Designing an antibody against an ANTAR domain-containing protein

A tryptophan on one of the target's helices offers a binder a broad aromatic face and a ring nitrogen that can donate a hydrogen bond. The target is an ANTAR domain-containing protein from Arthrobacter sp. Soil762, and the binder is an antibody Fv.

Target sequence: MQERAIREAALVNEQLQLALNTRVLIEQAKGVIAHTAGVDMDAAFNLLWNHARANSQSLHMTAGRIVGRSLTL

Starting design: VH: EVQLLESGGGLVQPGGSLRLSCAVSGIDFSDYIINWVRQAPGKGLEWIGIILPSGDTDYATWAKGRFTISRDNSKNTVYLQMNSLRAEDTAVYYCARLIPWYVGLSGLDLWGQGTLVTVSS VL: DIQMTQSPSSVSASVGDRVTITCQSSPSISNVFLSWYQQKPGKAPKLLIYEASRLQSGVPSRFSGSGSGTDFTLTISSLQPEDFATYYCGGGYKNSNIVTFGGGTKVEIK

The predicted pose of the binder on its target:
Amino acid sequence: MQERAIREAALVNEQLQLALNTRVLIEQAKGVIAHTAGVDMDAAFNLLWNHARANSQSLHMTAGRIVGRSLTL
Amino acid sequence: EVQLLESGGGLVQPGGSLRLSCAVSGIDFSDYIINWVRQAPGKGLEWIGIILPSGDTDYATWAKGRFTISRDNSKNTVYLQMNSLRAEDTAVYYCARLIPWYVGLSGLDLWGQGTLVTVSS
Amino acid sequence: DIQMTQSPSSVSASVGDRVTITCQSSPSISNVFLSWYQQKPGKAPKLLIYEASRLQSGVPSRFSGSGSGTDFTLTISSLQPEDFATYYCGGGYKNSNIVTFGGGTKVEIK
Repeated sequence: MQERAIREAALVNEQLQLALNTRVLIEQAKGVIAHTAGVDMDAAFNLLWNHARANSQSLHMTAGRIVGRSLTL
Repeated sequence: EVQLLESGGGLVQPGGSLRLSCAVSGIDFSDYIINWVRQAPGKGLEWIGIILPSGDTDYATWAKGRFTISRDNSKNTVYLQMNSLRAEDTAVYYCARLIPWYVGLSGLDLWGQGTLVTVSS
Repeated sequence: DIQMTQSPSSVSASVGDRVTITCQSSPSISNVFLSWYQQKPGKAPKLLIYEASRLQSGVPSRFSGSGSGTDFTLTISSLQPEDFATYYCGGGYKNSNIVTFGGGTKVEIK
């Protein structure tokens, strides 16, 4: 049935859009961390990464909290 | 498509040193988190260490001090420097990419073909 | 480092059988740090399941992962000829980038 193929294509498109939005959000969060913690972008990623793992929390959620300023590293 | 290719394996005497390379195809290499994993003949998988985009590394306790991971983002390459090699270091050595950080927090989703290191007199 | 105890070490099964493989972590770990791999002789491992239950792209839906805390399970609902291989779990822990693999489970034809 072609209905399954259409649903699968829609799911792939949603996943690609989520990946792009998450990448943008994480780059924004790195910029915020680099400013607030006084570090370069690589060190900012390490802080983001370490916090996400320590809290078993996705990078998307962690980055969102940083960009929204409810979390400061 | 992203591919990983290990090289530099071969026969080395005990006490010797060897540097393995992991060439990574792909425009996003600077974002990749790369792991080294080895497998002795007939044995299971053994994690060696990890290198983050920044160059920061972590190692299995047994590898620390003898093995060093580094990266050169301009050459899309990760290295494993192995020193003071012993017979028990004989294994196939794999490099593997951690699942992209925008997808998940763990899982090695791409592996190279492996390169054999034999430590023997 | 965490410990990952995988069982059984081997299983003999027929095509069509349901196969269950387990990993036990010490200490307890979050689901986000548990993954499953398939390895055929002479080949590199292949990721099957990440974050305990998420199916990797291109992996058949007969593979599934479950469990939490200390006990994790890989299930093959109906074993196929291409599924005879060795399976490994890999586990990590918060506050560390270290990964520990289970000892492996060889799935053999009966």

All structures and outcomes here are computed predictions, plausible but unconfirmed by measurement. Binder residues are marked HC (heavy chain) or LC (light chain), and unmarked residues, such as that tryptophan, Trp49, belong to the target. Numbering is sequential along each chain. Each step is compared with the reference, the best design so far.

1. Q: Is changing LC isoleucine 98 to phenylalanine a gain, a loss or neutral for predicted binding? A: Neutral. Neither side chain at this CDR-L3 position keeps in contact with the target. Elsewhere, HC Leu105 picks up Ser56 while HC Ile33 lets go of Phe45. The starting design remains the reference.

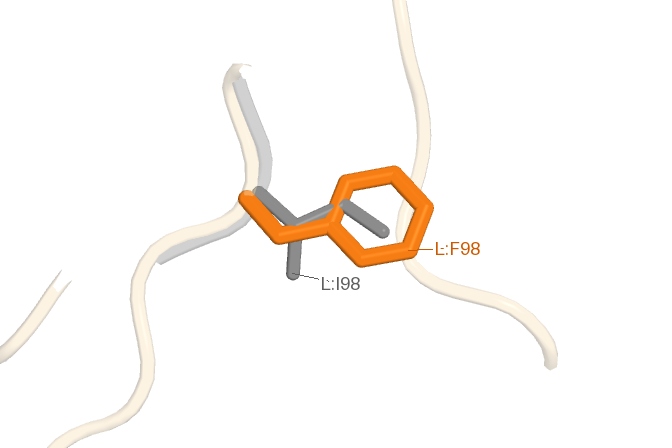
LC isoleucine 98 to phenylalanine, with the old side chain gray and the new one orange; target residues, blue in close-ups, are too distant to appear here. Here and below, any dashes link polar atoms that lie close in one sampled model; some don't hold up in repeat predictions, and the text doesn't count them.

2. Q: True or false: changing HC leucine 52 to threonine and LC lysine 94 to tryptophan gives weaker predicted binding than the reference. A: True, far weaker. In the reference, HC Leu52 in CDR-H2 lies against Trp49, and LC Lys94 in CDR-L3 against Ala54. The variant cannot be placed reliably on the target. Either a smaller, more polar partner for Trp49 or a bulky ring beside Ala54 could be responsible, and both changes are dropped.

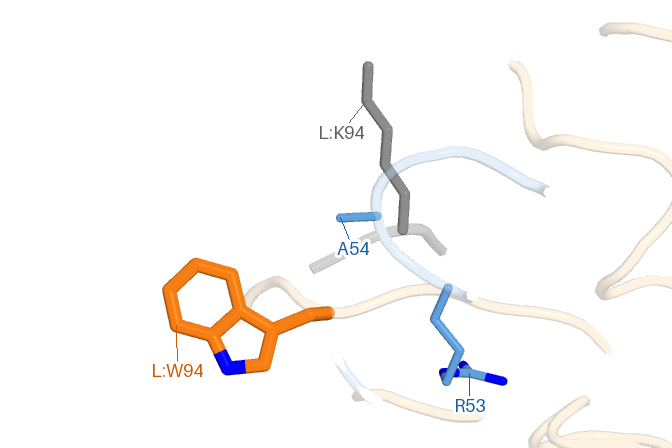
LC lysine 94 to tryptophan near target Arg53 and Ala54, with the variant laid onto the earlier design's pose.

3. Q: Does changing HC isoleucine 33 to valine do anything to predicted binding? A: Yes, it strengthens it. The CDR-H1 isoleucine touches Phe45 and Trp49, whereas valine, one carbon smaller, touches only Trp49. HC Leu52 now reaches Phe45, HC Asp28 forms a salt bridge with Arg23, and HC Leu105 meets Ser56, although HC Asp56 loses its hydrogen bond to Asn46. Less bulk may let the neighboring loops settle around the two aromatic rings. This variant becomes the reference.

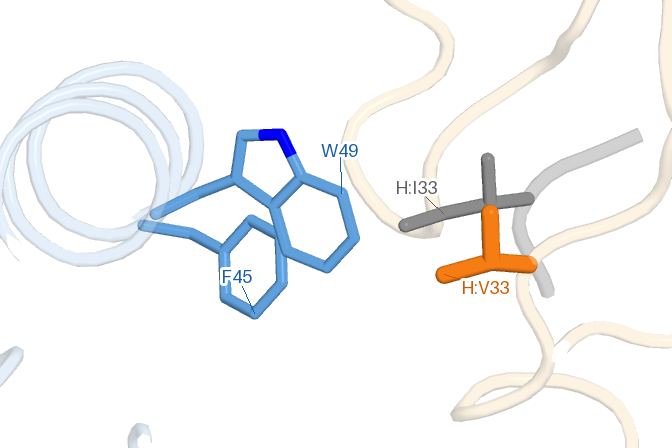
HC isoleucine 33 to valine beside target Phe45 and Trp49.

4. Q: Should I prioritize HC aspartate 56 to glutamate with LC phenylalanine 33 to tyrosine when choosing binders to make? A: No, predicted binding falls sharply. Beforehand, HC Asp56 in CDR-H2 only grazes Asn46, and LC Phe33 in CDR-L1 rests against Arg53. Both changes lengthen a side chain, but the variant has no trustworthy modelled arrangement, so contacts cannot show which is at fault.

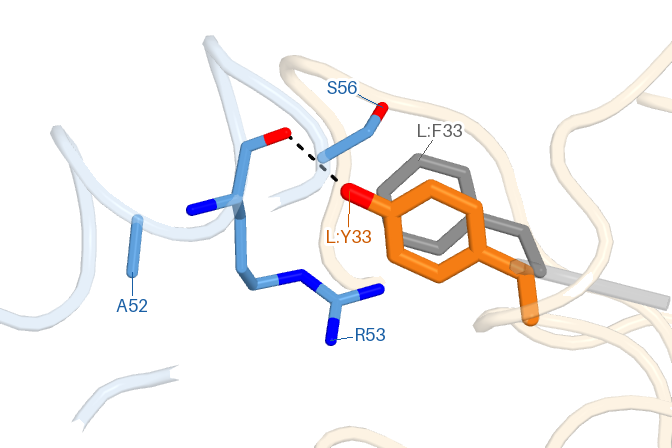
LC phenylalanine 33 to tyrosine near target Ala52, Arg53 and Ser56.

5. Q: Does changing LC tyrosine 93 to glutamate improve predicted binding? A: Yes. The CDR-L3 tyrosine hardly reaches Arg53, while the glutamate hydrogen-bonds to it through its own backbone. HC Leu105 trades its backbone bond to Arg53 for packing against Ala52 and Arg53, and HC Tyr102 meets His60. A negative charge may suit the arginine's surroundings, but no salt bridge appears, so the benefit could instead come from how the loop sits. The change is carried forward.

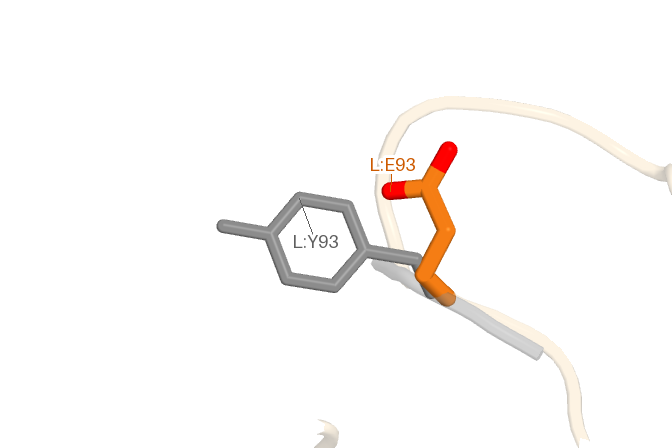
LC tyrosine 93 to glutamate, with no target residue near enough to draw.

6. Q: Is changing LC phenylalanine 33 to tyrosine on its own a gain, a loss or neutral for predicted binding? A: A loss. The ring still lies against Arg53, and the added hydroxyl bonds to that residue's backbone. However, HC Leu105 loses its packing with Ala52 and Arg53, and HC Tyr102 leaves His60. Accommodating the new hydrogen bond seems to cost more than it returns.

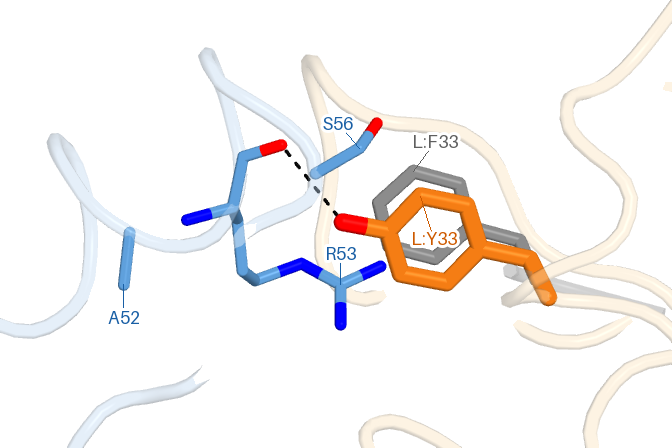
LC phenylalanine 33 to tyrosine beside target Ala52, Arg53 and Ser56.

7. Q: True or false: with LC serine 30 changed to isoleucine, the design is predicted to bind less tightly than the reference. A: True, by a wide margin. The CDR-L1 serine hydrogen-bonds to Ser56 in a target loop, which isoleucine merely brushes. Across the interface, HC Leu52, HC Ser54 and HC Trp101 all lose Phe45, although HC Leu105 regains its backbone bond to Arg53. A bulky, branched group at this polar edge may nudge the whole binder.

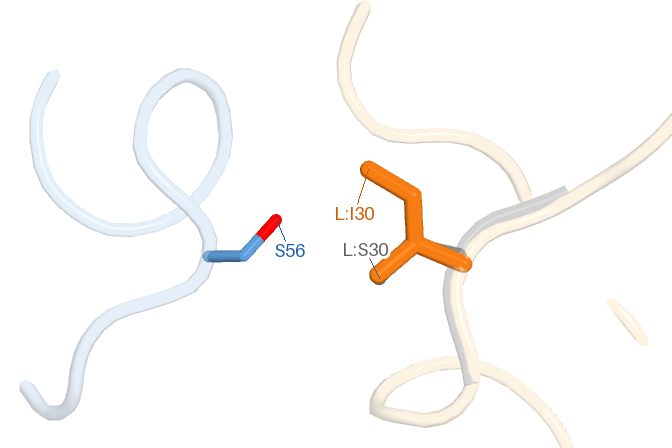
LC serine 30 to isoleucine beside target Ser56.

8. Q: Does changing LC phenylalanine 33 to isoleucine affect predicted binding at all? A: Yes, it weakens it greatly. Isoleucine still touches Arg53, and HC Leu105 gains Trp49 and Leu59, but HC Ser54 loses Phe45 and HC Tyr102 loses His60. These exchanges do not readily explain so large a drop. A flat aromatic ring probably supports arginine better than a branched aliphatic group does.

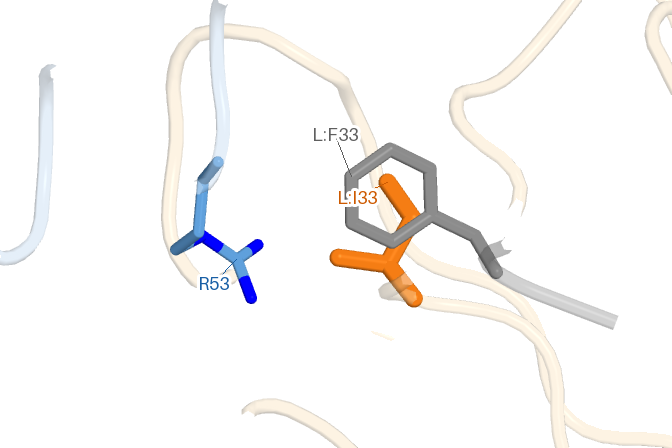
LC phenylalanine 33 to isoleucine beside target Arg53.

9. Q: Should I prioritize HC tryptophan 101 to leucine? A: No, expected binding falls steeply. This CDR-H3 tryptophan spans Thr22, Ile26, Phe45 and Leu59, while leucine reaches only Thr22, Arg23 and Ile26. The binder shifts, and HC Leu52 and HC Ser54 also lose Phe45. New contacts, including a salt bridge from HC Asp31 to Lys30, do not compensate. Leucine appears too small to span this hydrophobic patch.

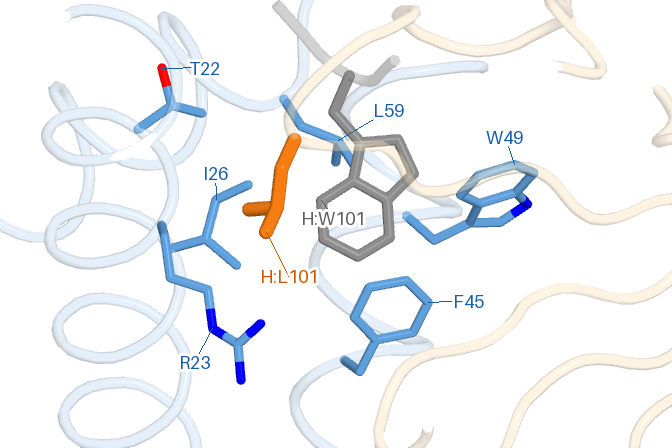
HC tryptophan 101 to leucine among target Thr22, Arg23, Ile26, Phe45, Trp49 and Leu59.

10. Q: Does changing HC leucine 52 to phenylalanine improve modelled binding? A: No, it makes it much worse. Leucine touches both Phe45 and Trp49, but phenylalanine keeps only Trp49. HC Val33 also loses Trp49 and HC Pro53 loses Phe45, though HC Asp56 regains its bond to Asn46. The larger, rigid ring probably holds its neighbors away from the target's aromatic pair.

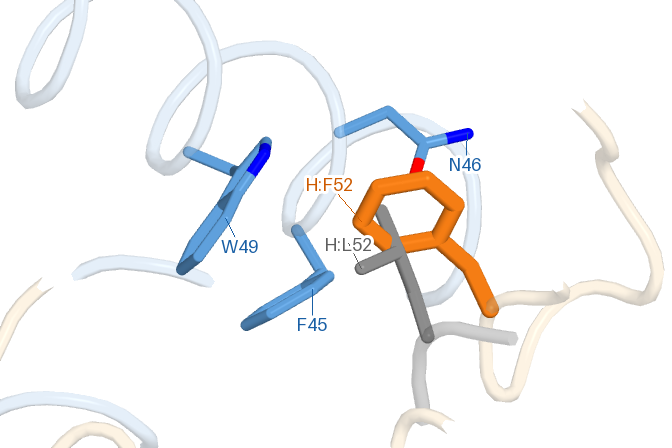
HC leucine 52 to phenylalanine near target Phe45, Asn46 and Trp49.

11. Q: Is changing HC leucine 105 to threonine together with LC valine 32 to isoleucine a gain, a loss or neutral for predicted binding? A: A gain. The CDR-H3 leucine lies along Ala52, Arg53 and Ser56 through Ser58, whereas threonine touches Trp49 and hydrogen-bonds to Arg53. LC Ile32 in CDR-L1 meets Ser56 as valine does. HC Val103 gains Trp49 and a backbone bond to Arg53, while HC Trp101 exchanges Phe45 and Leu59 for Arg23. Threonine's methyl and hydroxyl plausibly suit a spot between a ring and a charge, but neither change is tested alone. Both enter the reference.

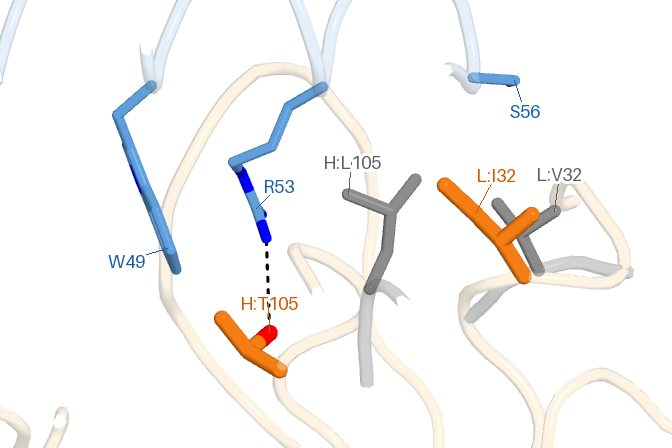
HC leucine 105 to threonine and LC valine 32 to isoleucine near target Trp49, Arg53 and Ser56, with the earlier binder laid onto the variant's pose.

12. Q: True or false: changing LC serine 57 to leucine gives weaker predicted binding than the reference. A: True, it is weaker. Neither residue at this CDR-L2 position has a lasting contact with the target, and no contact changes elsewhere. The contacts leave this loss unexplained.

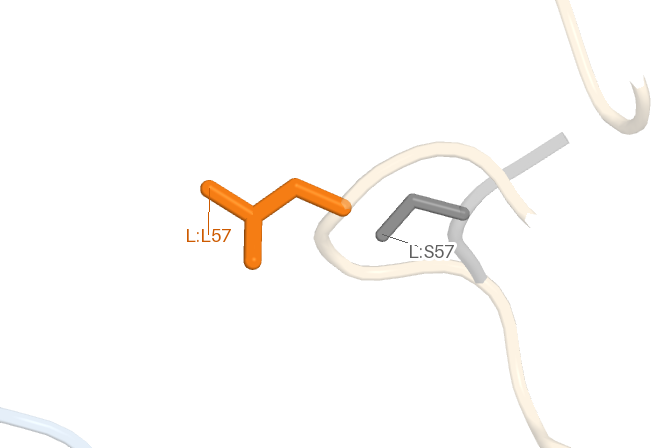
LC serine 57 to leucine, with no target residue near enough to draw.

13. Q: Does changing HC aspartate 31 to serine and HC leucine 98 to glutamine do anything to predicted binding? A: Yes, it weakens it severely. Serine in CDR-H1 gives up the aspartate's salt bridge with Arg23. Glutamine in CDR-H3 still touches Trp49, but offers a polar amide in place of leucine's hydrocarbon. HC Thr105 loses Trp49, and both it and HC Val103 lose their hydrogen bonds to Arg53. The missing charge, the added polarity or both could be the cause.

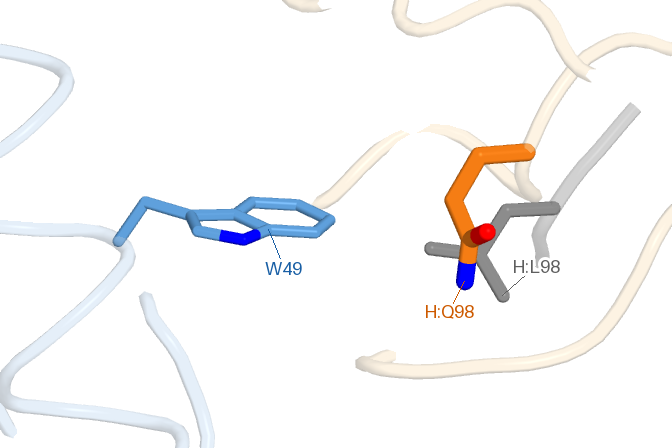
HC leucine 98 to glutamine beside target Trp49.

14. Q: Should I put HC valine 33 to tryptophan high among the binders to make? A: No, predicted binding drops a long way. Valine sits against Trp49, while the tryptophan variant finds no dependable position on the target. Given the benefit of trimming this side chain in step 3, lack of room is the likely reason.

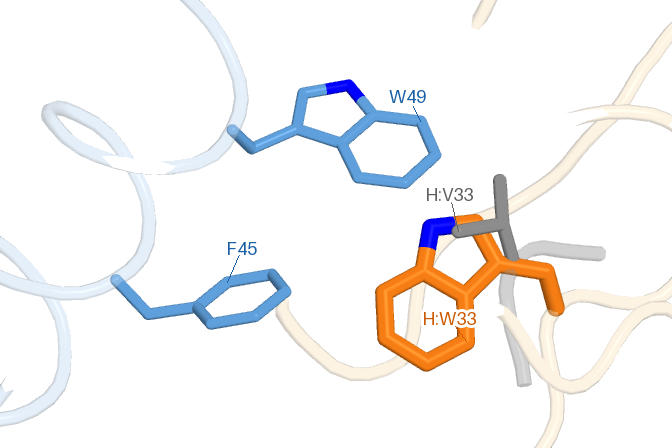
HC valine 33 to tryptophan near target Phe45 and Trp49.

15. Q: Does changing LC serine 57 to leucine along with LC isoleucine 98 to phenylalanine improve predicted binding? A: No, it makes it far worse. Neither position holds the target before or after, yet HC Leu52 loses Phe45 and HC Thr105 loses Trp49 and its bond to Arg53. HC Asp56 gains a bond to Asn46. The drop exceeds that of step 12, so the phenylalanine, neutral in the starting design, seems to add an indirect cost here, perhaps through how the two chains pack together.

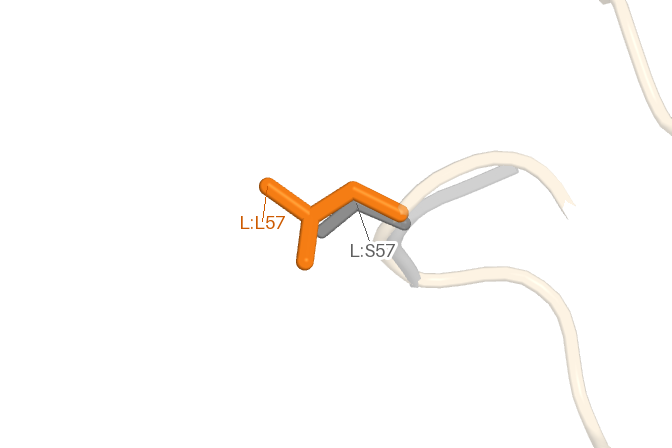
LC serine 57 to leucine, with the earlier binder laid onto the variant's pose and no target residue near enough to draw.

16. Q: Is changing LC serine 30 to glycine a gain, a loss or neutral for computed binding? A: Neutral. The hydrogen bond to Ser56 disappears, as does the packing of LC Asn97 against Trp49, with little consequence. This suggests that isoleucine's trouble in step 7 comes from its bulk more than from the missing bond. The reference keeps serine.

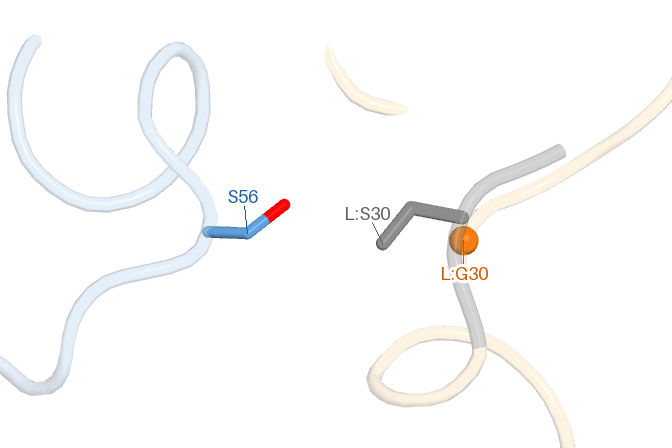
LC serine 30 to glycine beside target Ser56.

17. Q: True or false: with HC tyrosine 102 changed to isoleucine and LC serine 30 to aspartate, the design is expected to bind less tightly than the reference. A: True, much less tightly. In CDR-H3, the tyrosine only skims Trp49 and the isoleucine only skims Leu59. Aspartate keeps serine's hydrogen bond to Ser56 and adds packing there. These contacts neither explain the loss nor single out either change.

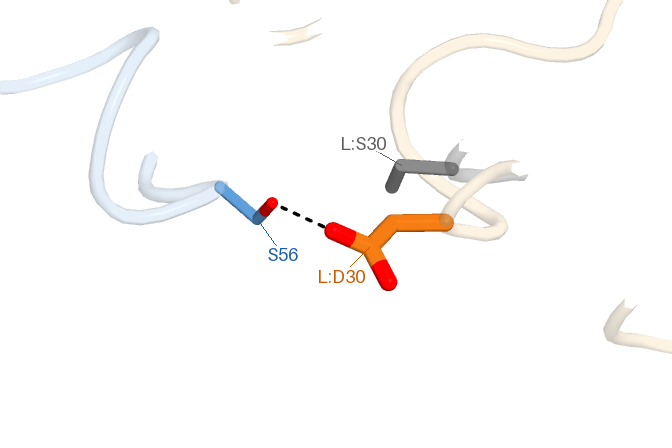
LC serine 30 to aspartate beside target Ser56.

The best design overall is the reference from step 11, predicted to bind far better than the start and with a confidently modelled interface. It carries HC isoleucine 33 to valine, HC leucine 105 to threonine, LC valine 32 to isoleucine and LC tyrosine 93 to glutamate.

Final design: VH: EVQLLESGGGLVQPGGSLRLSCAVSGIDFSDYVINWVRQAPGKGLEWIGIILPSGDTDYATWAKGRFTISRDNSKNTVYLQMNSLRAEDTAVYYCARLIPWYVGTSGLDLWGQGTLVTVSS VL: DIQMTQSPSSVSASVGDRVTITCQSSPSISNIFLSWYQQKPGKAPKLLIYEASRLQSGVPSRFSGSGSGTDFTLTISSLQPEDFATYYCGGGEKNSNIVTFGGGTKVEIK

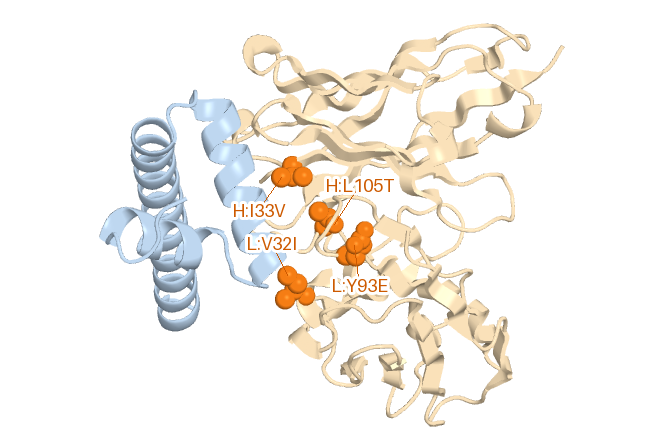
The whole final complex, with the target pale blue, the binder pale orange and the side chains that differ from the start as orange spheres.

Around the target's Trp49 and Phe45, the predictions favor compact aliphatic side chains: HC Val33, HC Leu52 and, less certainly, HC Leu98. They favor a large ring, HC Trp101, against Thr22 and Ile26, and the best design keeps the acidic HC Asp31 paired with Arg23.

At Arg53, they favor the plain aromatic ring of LC Phe33 amid hydrogen bonds from HC Thr105, LC Asn97 and the backbones of HC Val103, LC Glu93 and LC Ser96. Beside Ser56, LC position 30 does best with a small residue, serine or glycine.

The predictions disfavor aromatic bulk at HC positions 33 and 52, leucine at HC position 101, tyrosine or isoleucine at LC position 33, isoleucine at LC position 30, and leucine at LC position 57 even though it makes no lasting contact with the target.